# Substitutions in a nanobody designed against a DUF2190 domain protein

Target, a DUF2190 domain-containing protein from Nitrobacteraceae: MTTELTGHNRSAVAGADLSASQNLIVKAQSDGTLVLAAAATDAIVGVLKNYPVSGHQAVYQFTGVTKVKAGGTINPGDFVTSNGSGAAVSTTTNGDTVIGRYVGTAAAASGDLIEVQMGIFRY

Starting nanobody (numbered sequentially, not by an antibody scheme): EVQLLESGGGLVQPGGSLRLSCAASGRTISNYNMAWFRQAPGKERELVSEILSSGTTYYADSVKGRFTISRDNSKNTLYLQMNSLKPEDTAVYYCNAYHVTEITFEQYWGQGTLVTVSS

Predicted structure:
């Protein structure tokens, strides 16, 4: 698919080494730094786009369509949240922080890079 | 679109040196942040070194003092000078370039070049 994907990026200081965490889901810490999300109920802010080491600028996308790594089976149209490793998994659980909706046309598997229409809210 | 082509890999003895090149085509890379990654058999790809468009550099602890990242914007090419090579440096080395604005993110990978450090 050729597209211009319209979305918004922000940056904040990486609070840990995120150089292996590209396209995983990130949360804000109380000091304003970013780390991987580790639970569906975390204060998720978006999807990491670059590969910052600790103390460097982490760039995350929070609107538009972005690519995110799947952490399990995700069906077209599912709402997704973070698993314990910052990867996207489907959710229908009240209280989960949804990052958006999978907009692909076929089921995705763990490890796939999937397109998510971003929209952050609590399920 | 940017295409990245790595070269300069090969077989070298411990203590030896190699210089990797990553030639970019399609666009001028002066505004891109660029990096070298490596992936050893059975391991995950890891960041080795990065050079931001500003000129700021980063080195993984395992290579600091032995490797030097540089770029030549006039040749549209990224380099990695690897000195004092060790068997644990054996991996496929990949070039990466990315550019980010408030509303866009674009990223490109090369195909990789194999470095083998063995006696």

All structures and binding outcomes reported here were predicted by computation, and none was measured.

## Leu52Phe

Leu52, in the nanobody's CDR2, had no persistent contact with the target. Its replacement by phenylalanine was favored by the calculation, and the variant became the baseline. Phe52 lay against target His56, probably because the larger, flat ring could reach an imidazole that leucine could not.

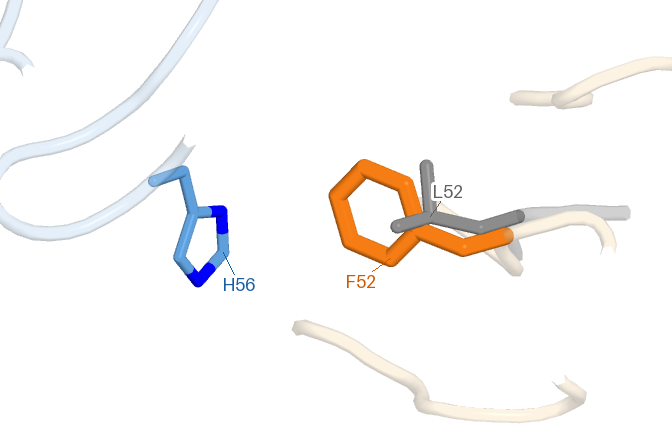
Leu52Phe beside target His56, with the old side chain in gray, the new one in orange and target residues in blue. In every panel, a dashed line is a polar contact in that particular model; the description keeps to bonds found in a majority of the models.

## Tyr98Ser + Ile103Glu

In CDR3, Tyr98 hydrogen-bonded to target Asn50 and rested against both it and Tyr51, while Ile103 paired its backbone with target Gly7. The substitutions were predicted to destabilize the complex greatly. Glu103 kept the backbone bond, but Ser98 only grazed target Tyr51. Nanobody Val100 and Phe105 also lost contacts, although Glu1 gained one with target Met1. Removal of the aromatic ring was the likelier cause.

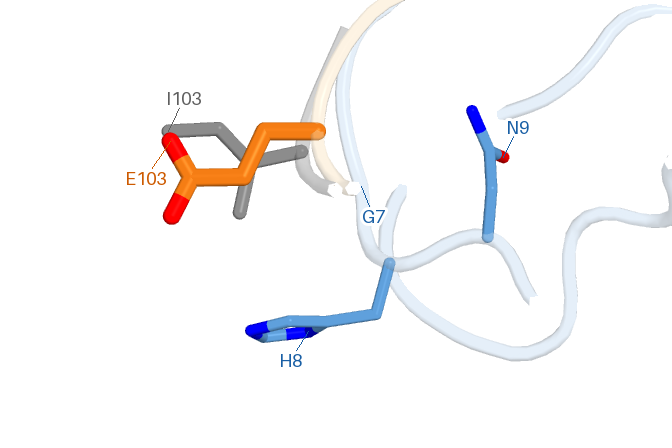
Ile103Glu with target Gly7, His8 and Asn9.

## Phe105Ile

CDR3 residue Phe105 lay against target Lys49 and Asn50 and formed a backbone hydrogen bond with target Leu5. The calculation strongly disfavored isoleucine, and no reliable bound structure emerged. A shorter, β-branched side chain probably could not cover the same surface.

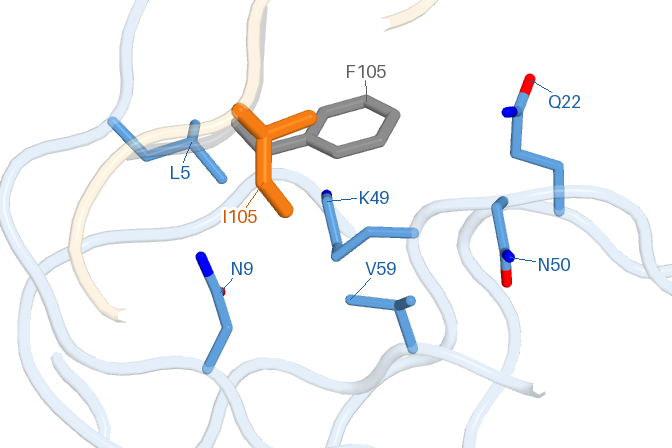
Phe105Ile with target Leu5, Asn9, Gln22, Lys49, Asn50 and Val59.

## Thr104Phe

Thr104, in CDR3, made a backbone hydrogen bond to target Asn9. Phenylalanine left predicted stability essentially unchanged and was not retained. Phe104 preserved the bond and touched target Glu4, while nanobody Phe105 lost contact with target Asn50. The gain and loss may have offset each other.

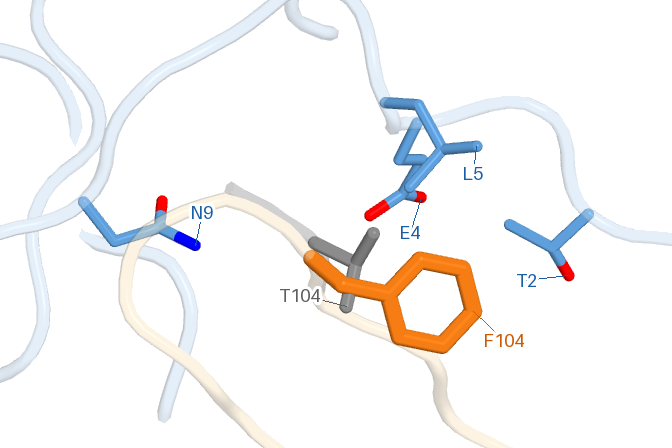
Thr104Phe with target Thr2, Glu4, Leu5 and Asn9.

## Glu106Pro

Glu106 of CDR3 sat against target Glu4, placing like charges together. Proline was predicted to destabilize the complex severely, and the variant could not be placed reliably. Proline lacks an amide hydrogen and restricts the backbone, so it plausibly disrupted CDR3's pairing with the target, outweighing any relief of repulsion.

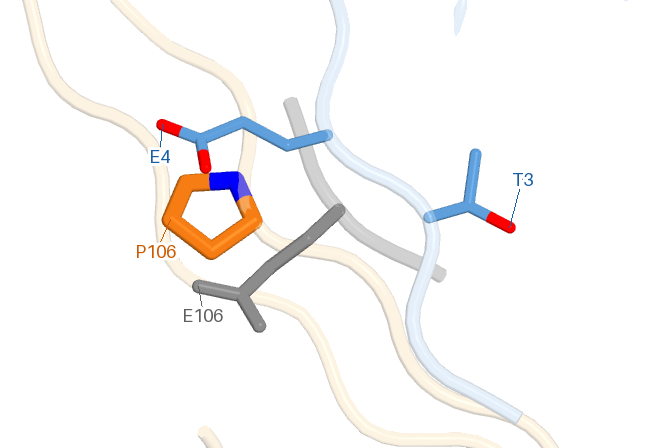
Glu106Pro with target Thr3 and Glu4.

## Tyr58Asp

In CDR2, Tyr58 covered target Val53 and His56. Aspartate was heavily disfavored by the calculation. Asp58 still touched target His56 but no longer Val53, suggesting that a short, charged side chain suited this partly nonpolar patch poorly.

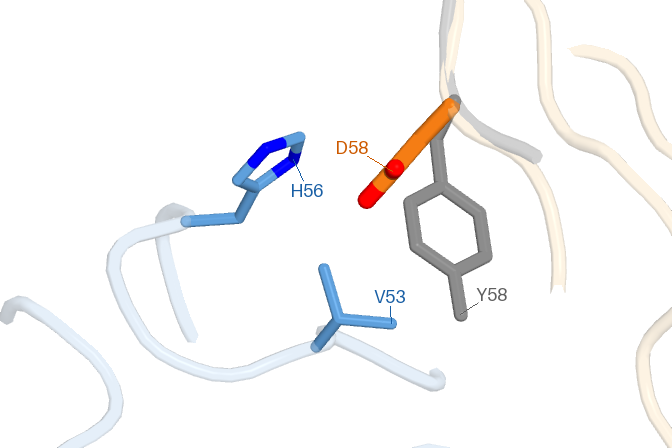
Tyr58Asp with target Val53 and His56.

## Met34Leu + Asn96Thr

Met34 in CDR1 made marginal contact with target Tyr51, whereas Asn96 in CDR3 lay against that residue and hydrogen-bonded to it. Together, the substitutions were predicted to stabilize the complex, and both entered the baseline. Leu34 remained peripheral, and Thr96 kept the contact without the hydrogen bond. That bond thus appeared dispensable, but the contacts did not explain the gain, and neither substitution was isolated.

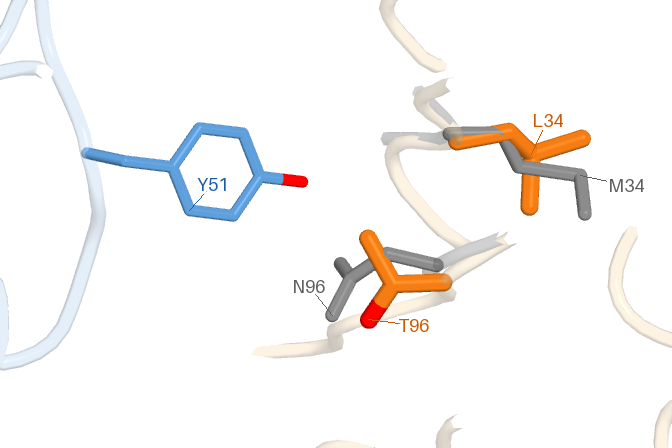
Asn96Thr and Met34Leu with target Tyr51.

## Thr101Ile + Thr104Asn

Both CDR3 threonines made backbone hydrogen bonds to target Asn9. The calculation strongly disfavored replacing them. Both bonds disappeared: Ile101 only brushed target Asn9, and Asn104 had faint contacts with target Thr6, Gly7 and Asn9. One or both side chains may have shifted the loop out of alignment.

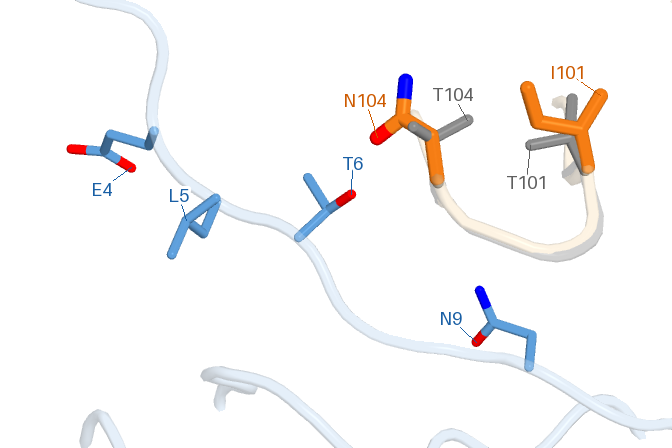
Thr104Asn and Thr101Ile with target Glu4, Leu5, Thr6 and Asn9.

## Tyr98Ser + Thr104Pro

Nanobody Tyr98 engaged target Asn50 and Tyr51, and Thr104 bonded through its backbone to target Asn9. A large destabilization was predicted for this pair, with no dependable binding arrangement. Loss of the ring, proline's constraint on the backbone, or both could have been responsible.

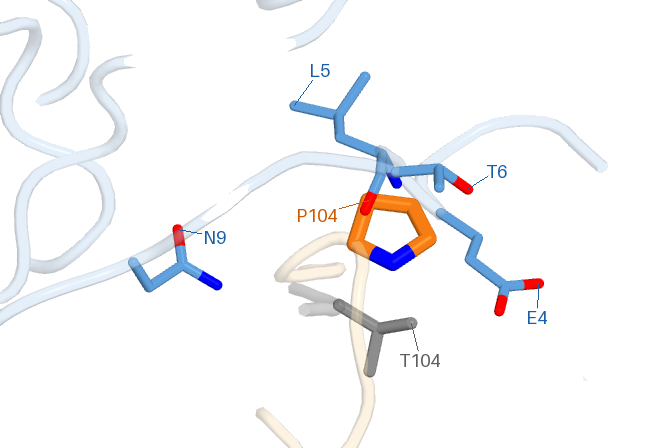
Thr104Pro, laid onto the earlier design's pose, with target Glu4, Leu5, Thr6 and Asn9.

## Thr104Phe on the Leu34/Thr96 baseline

Nanobody Thr104, still backbone-bonded to target Asn9, was again replaced by phenylalanine. The calculation was indifferent, and the baseline stood. Phe104 kept the bond and touched target Glu4, a contact that seemed to add little by itself.

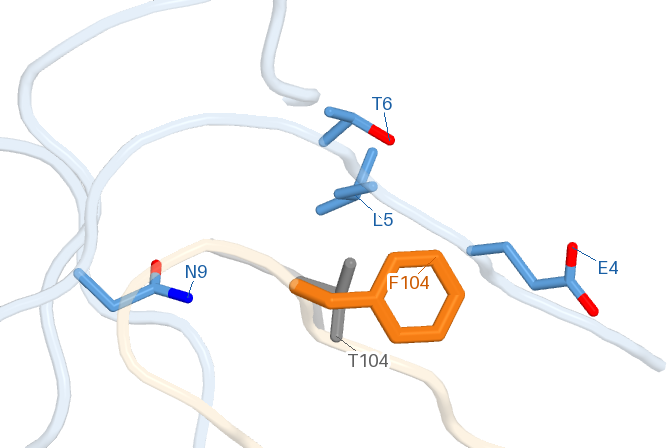
Thr104Phe with target Glu4, Leu5, Thr6 and Asn9.

## Tyr98Leu + Gln107Arg

Within CDR3, Tyr98 contacted target Asn50 and Tyr51, and Gln107 hydrogen-bonded to target Gln22. The variant was sharply disfavored by the calculation, and its position on the target was uncertain. Leucine could not supply tyrosine's side-chain hydrogen bond, and the longer, charged arginine may have fitted poorly, but their effects were not separated.

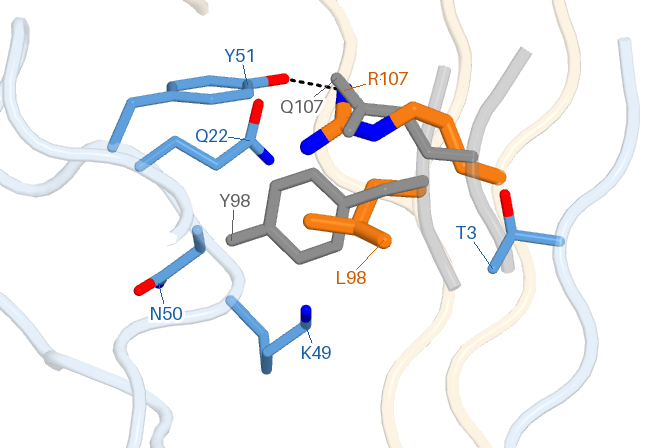
Gln107Arg and Tyr98Leu with target Thr3, Gln22, Lys49, Asn50 and Tyr51.

## Tyr32Phe + Thr104Phe

Tyr32, in CDR1, had no consistent target contact, and nanobody Thr104 held its backbone bond to target Asn9. This combination was predicted to stabilize the complex and became the baseline.

Phe32 remained off the interface. Phe104 kept the bond and lay against target Leu5 as well as Glu4. Nanobody Phe105 gained contact with target Thr3, and nanobody Tyr108 hydrogen-bonded to target Glu4. Because Thr104Phe alone had been neutral on the same baseline, Tyr32Phe appeared to contribute indirectly, perhaps by helping CDR3 settle along the target's N-terminal strand.

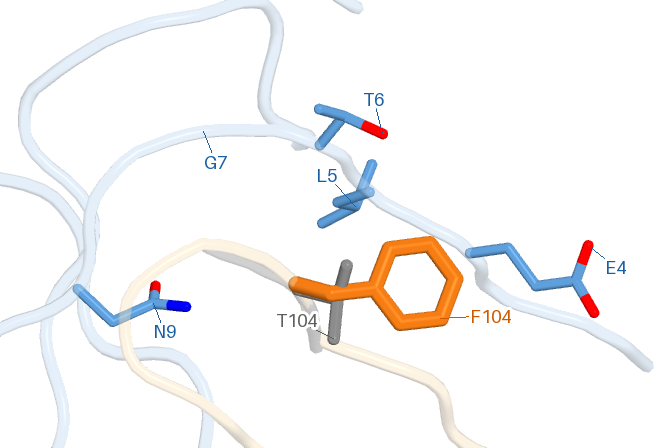
Thr104Phe with target Glu4, Leu5, Thr6, Gly7 and Asn9.

## Ala35Val + Thr101Asn

Ala35 of CDR1 touched target Tyr51, and Thr101 of CDR3 made a backbone bond to target Asn9. The pair was predicted to destabilize the complex substantially. Asn101 kept its bond, but nanobody Val35, Leu47 and Glu50 all lost contact with target Tyr51, and Phe52 separated from target His56. Nanobody Gln107 instead hydrogen-bonded to target Tyr51. Valine may have crowded that tyrosine out of its pocket, although it was not tested alone.

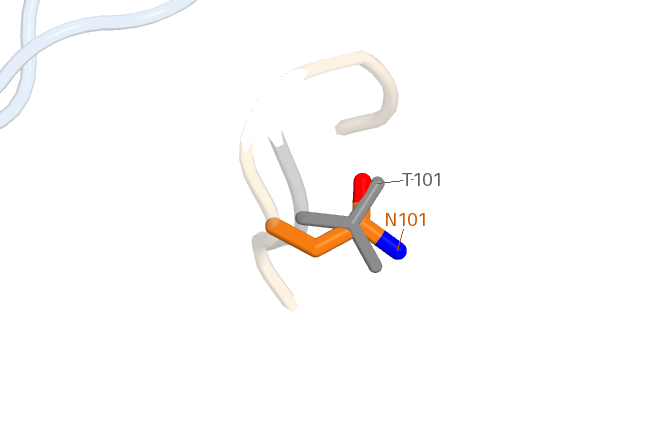
Thr101Asn, with no target residue close enough to be drawn.

## Tyr98Ile + Glu106Asp

Nanobody Tyr98 lay against target Asn50 and Tyr51, hydrogen-bonding to the former, and Glu106 was near the like-charged target Glu4. The calculation strongly disfavored the double substitution. Ile98 retained the contacts without the hydrogen bond, and Asp106 only skimmed target Thr3 and Glu4. Nanobody Val100, Ile103 and Phe104 lost interactions with target Asn9, Gly7 and Leu5, respectively, suggesting that either or both substitutions had loosened CDR3.

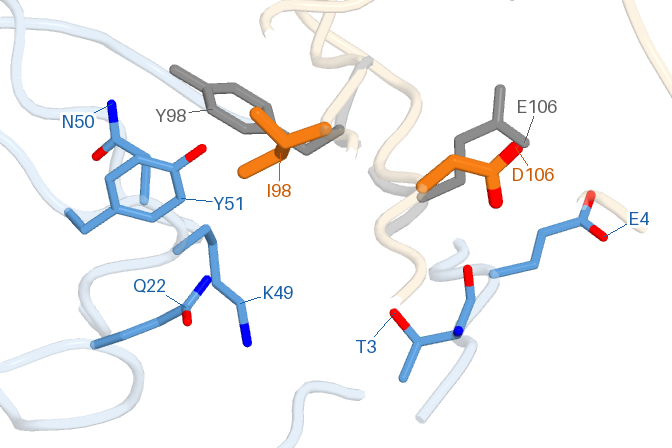
Tyr98Ile and Glu106Asp with target Thr3, Glu4, Gln22, Lys49, Asn50 and Tyr51.

## Val100Thr + Phe105His

In CDR3, Val100 touched target Asn9 and Val59, while Phe105 contacted target Thr3, Leu5 and Lys49 and paired its backbone with Leu5. Marked destabilization was predicted, and no bound arrangement could be trusted. Both replacements roughly preserved shape but added polarity, which probably suited these nonpolar contacts poorly.

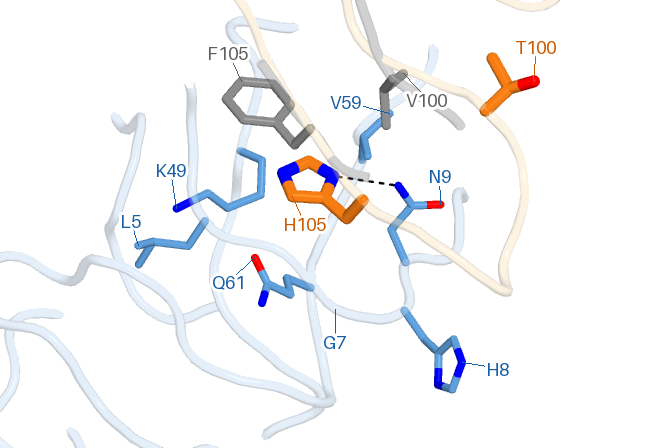
Phe105His and Val100Thr with target Leu5, Gly7, His8, Asn9, Lys49, Val59 and Gln61.

## Thr101Val + Glu106Pro

Nanobody Thr101 bonded through its backbone to target Asn9, and Glu106 remained near target Glu4. This variant was strongly disfavored by the calculation and gave no credible bound structure. Glu106Pro had behaved similarly alone, so proline could account for the result, leaving valine's effect unknown.

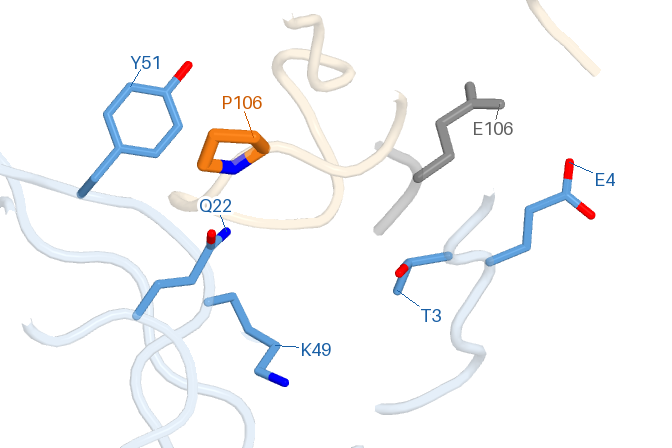
Glu106Pro, laid onto the earlier design's pose, with target Thr3, Glu4, Gln22, Lys49 and Tyr51.

## Tyr58Thr + Ile103Glu

Nanobody Tyr58 covered target Val53 and His56, and Ile103 paired its backbone with target Gly7. Predicted stability was about the same after the substitutions, so the baseline was kept. Both new residues preserved those interactions, although nanobody Thr96 lost contact with target Tyr51. Unlike aspartate, threonine at position 58 was uncharged and offered a methyl group, which may have suited the valine. The apparent tolerance of Glu103 further implicated Tyr98Ser in their earlier joint trial.

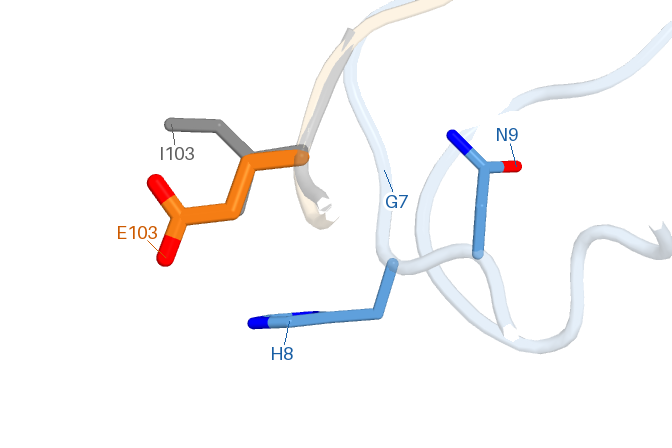
Ile103Glu with target Gly7, His8 and Asn9.

## Final design

The best design carried Tyr32Phe + Met34Leu + Leu52Phe + Asn96Thr + Thr104Phe. The calculation favored it over the starting nanobody by a wide margin, and its interface was predicted with confidence.

Final sequence: EVQLLESGGGLVQPGGSLRLSCAASGRTISNFNLAWFRQAPGKERELVSEIFSSGTTYYADSVKGRFTISRDNSKNTLYLQMNSLKPEDTAVYYCTAYHVTEIFFEQYWGQGTLVTVSS

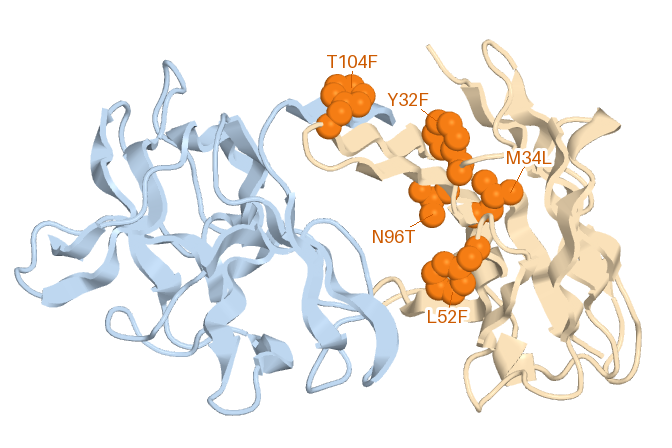
The whole final complex, with the target in pale blue, the nanobody in pale orange and side chains that differ from the start as orange spheres.

## What the predictions favor for this target

The predictions favored an extended CDR3 whose residues 101–105, 107 and 109 (the last in the adjoining framework) made backbone bonds along target Met1–Asn9. Position 103 appeared to tolerate a charge, and 104 accepted threonine or phenylalanine. Phenylalanine was preferred at 105, and nonpolar Val100 and Gln107, which bonded to target Gln22, were worth retaining on weaker evidence.

Target Tyr51 was enclosed by nanobody Ala35, Phe37, Leu47, Glu50, Thr96 and Tyr98. This pocket appeared to need a small residue at 35 and a hydrogen-bonding aromatic at 98. Nearby, the target's Val53–His56 patch favored phenylalanine at nanobody position 52 and an uncharged residue at 58. Phe32 and Leu34 accompanied predicted gains with little or no direct contact.

The clearest substitutions to avoid were Glu106Pro, Phe105Ile and Tyr58Asp, each strongly disfavored alone. Every replacement of Tyr98 or Thr101 was also disfavored, though always alongside another substitution.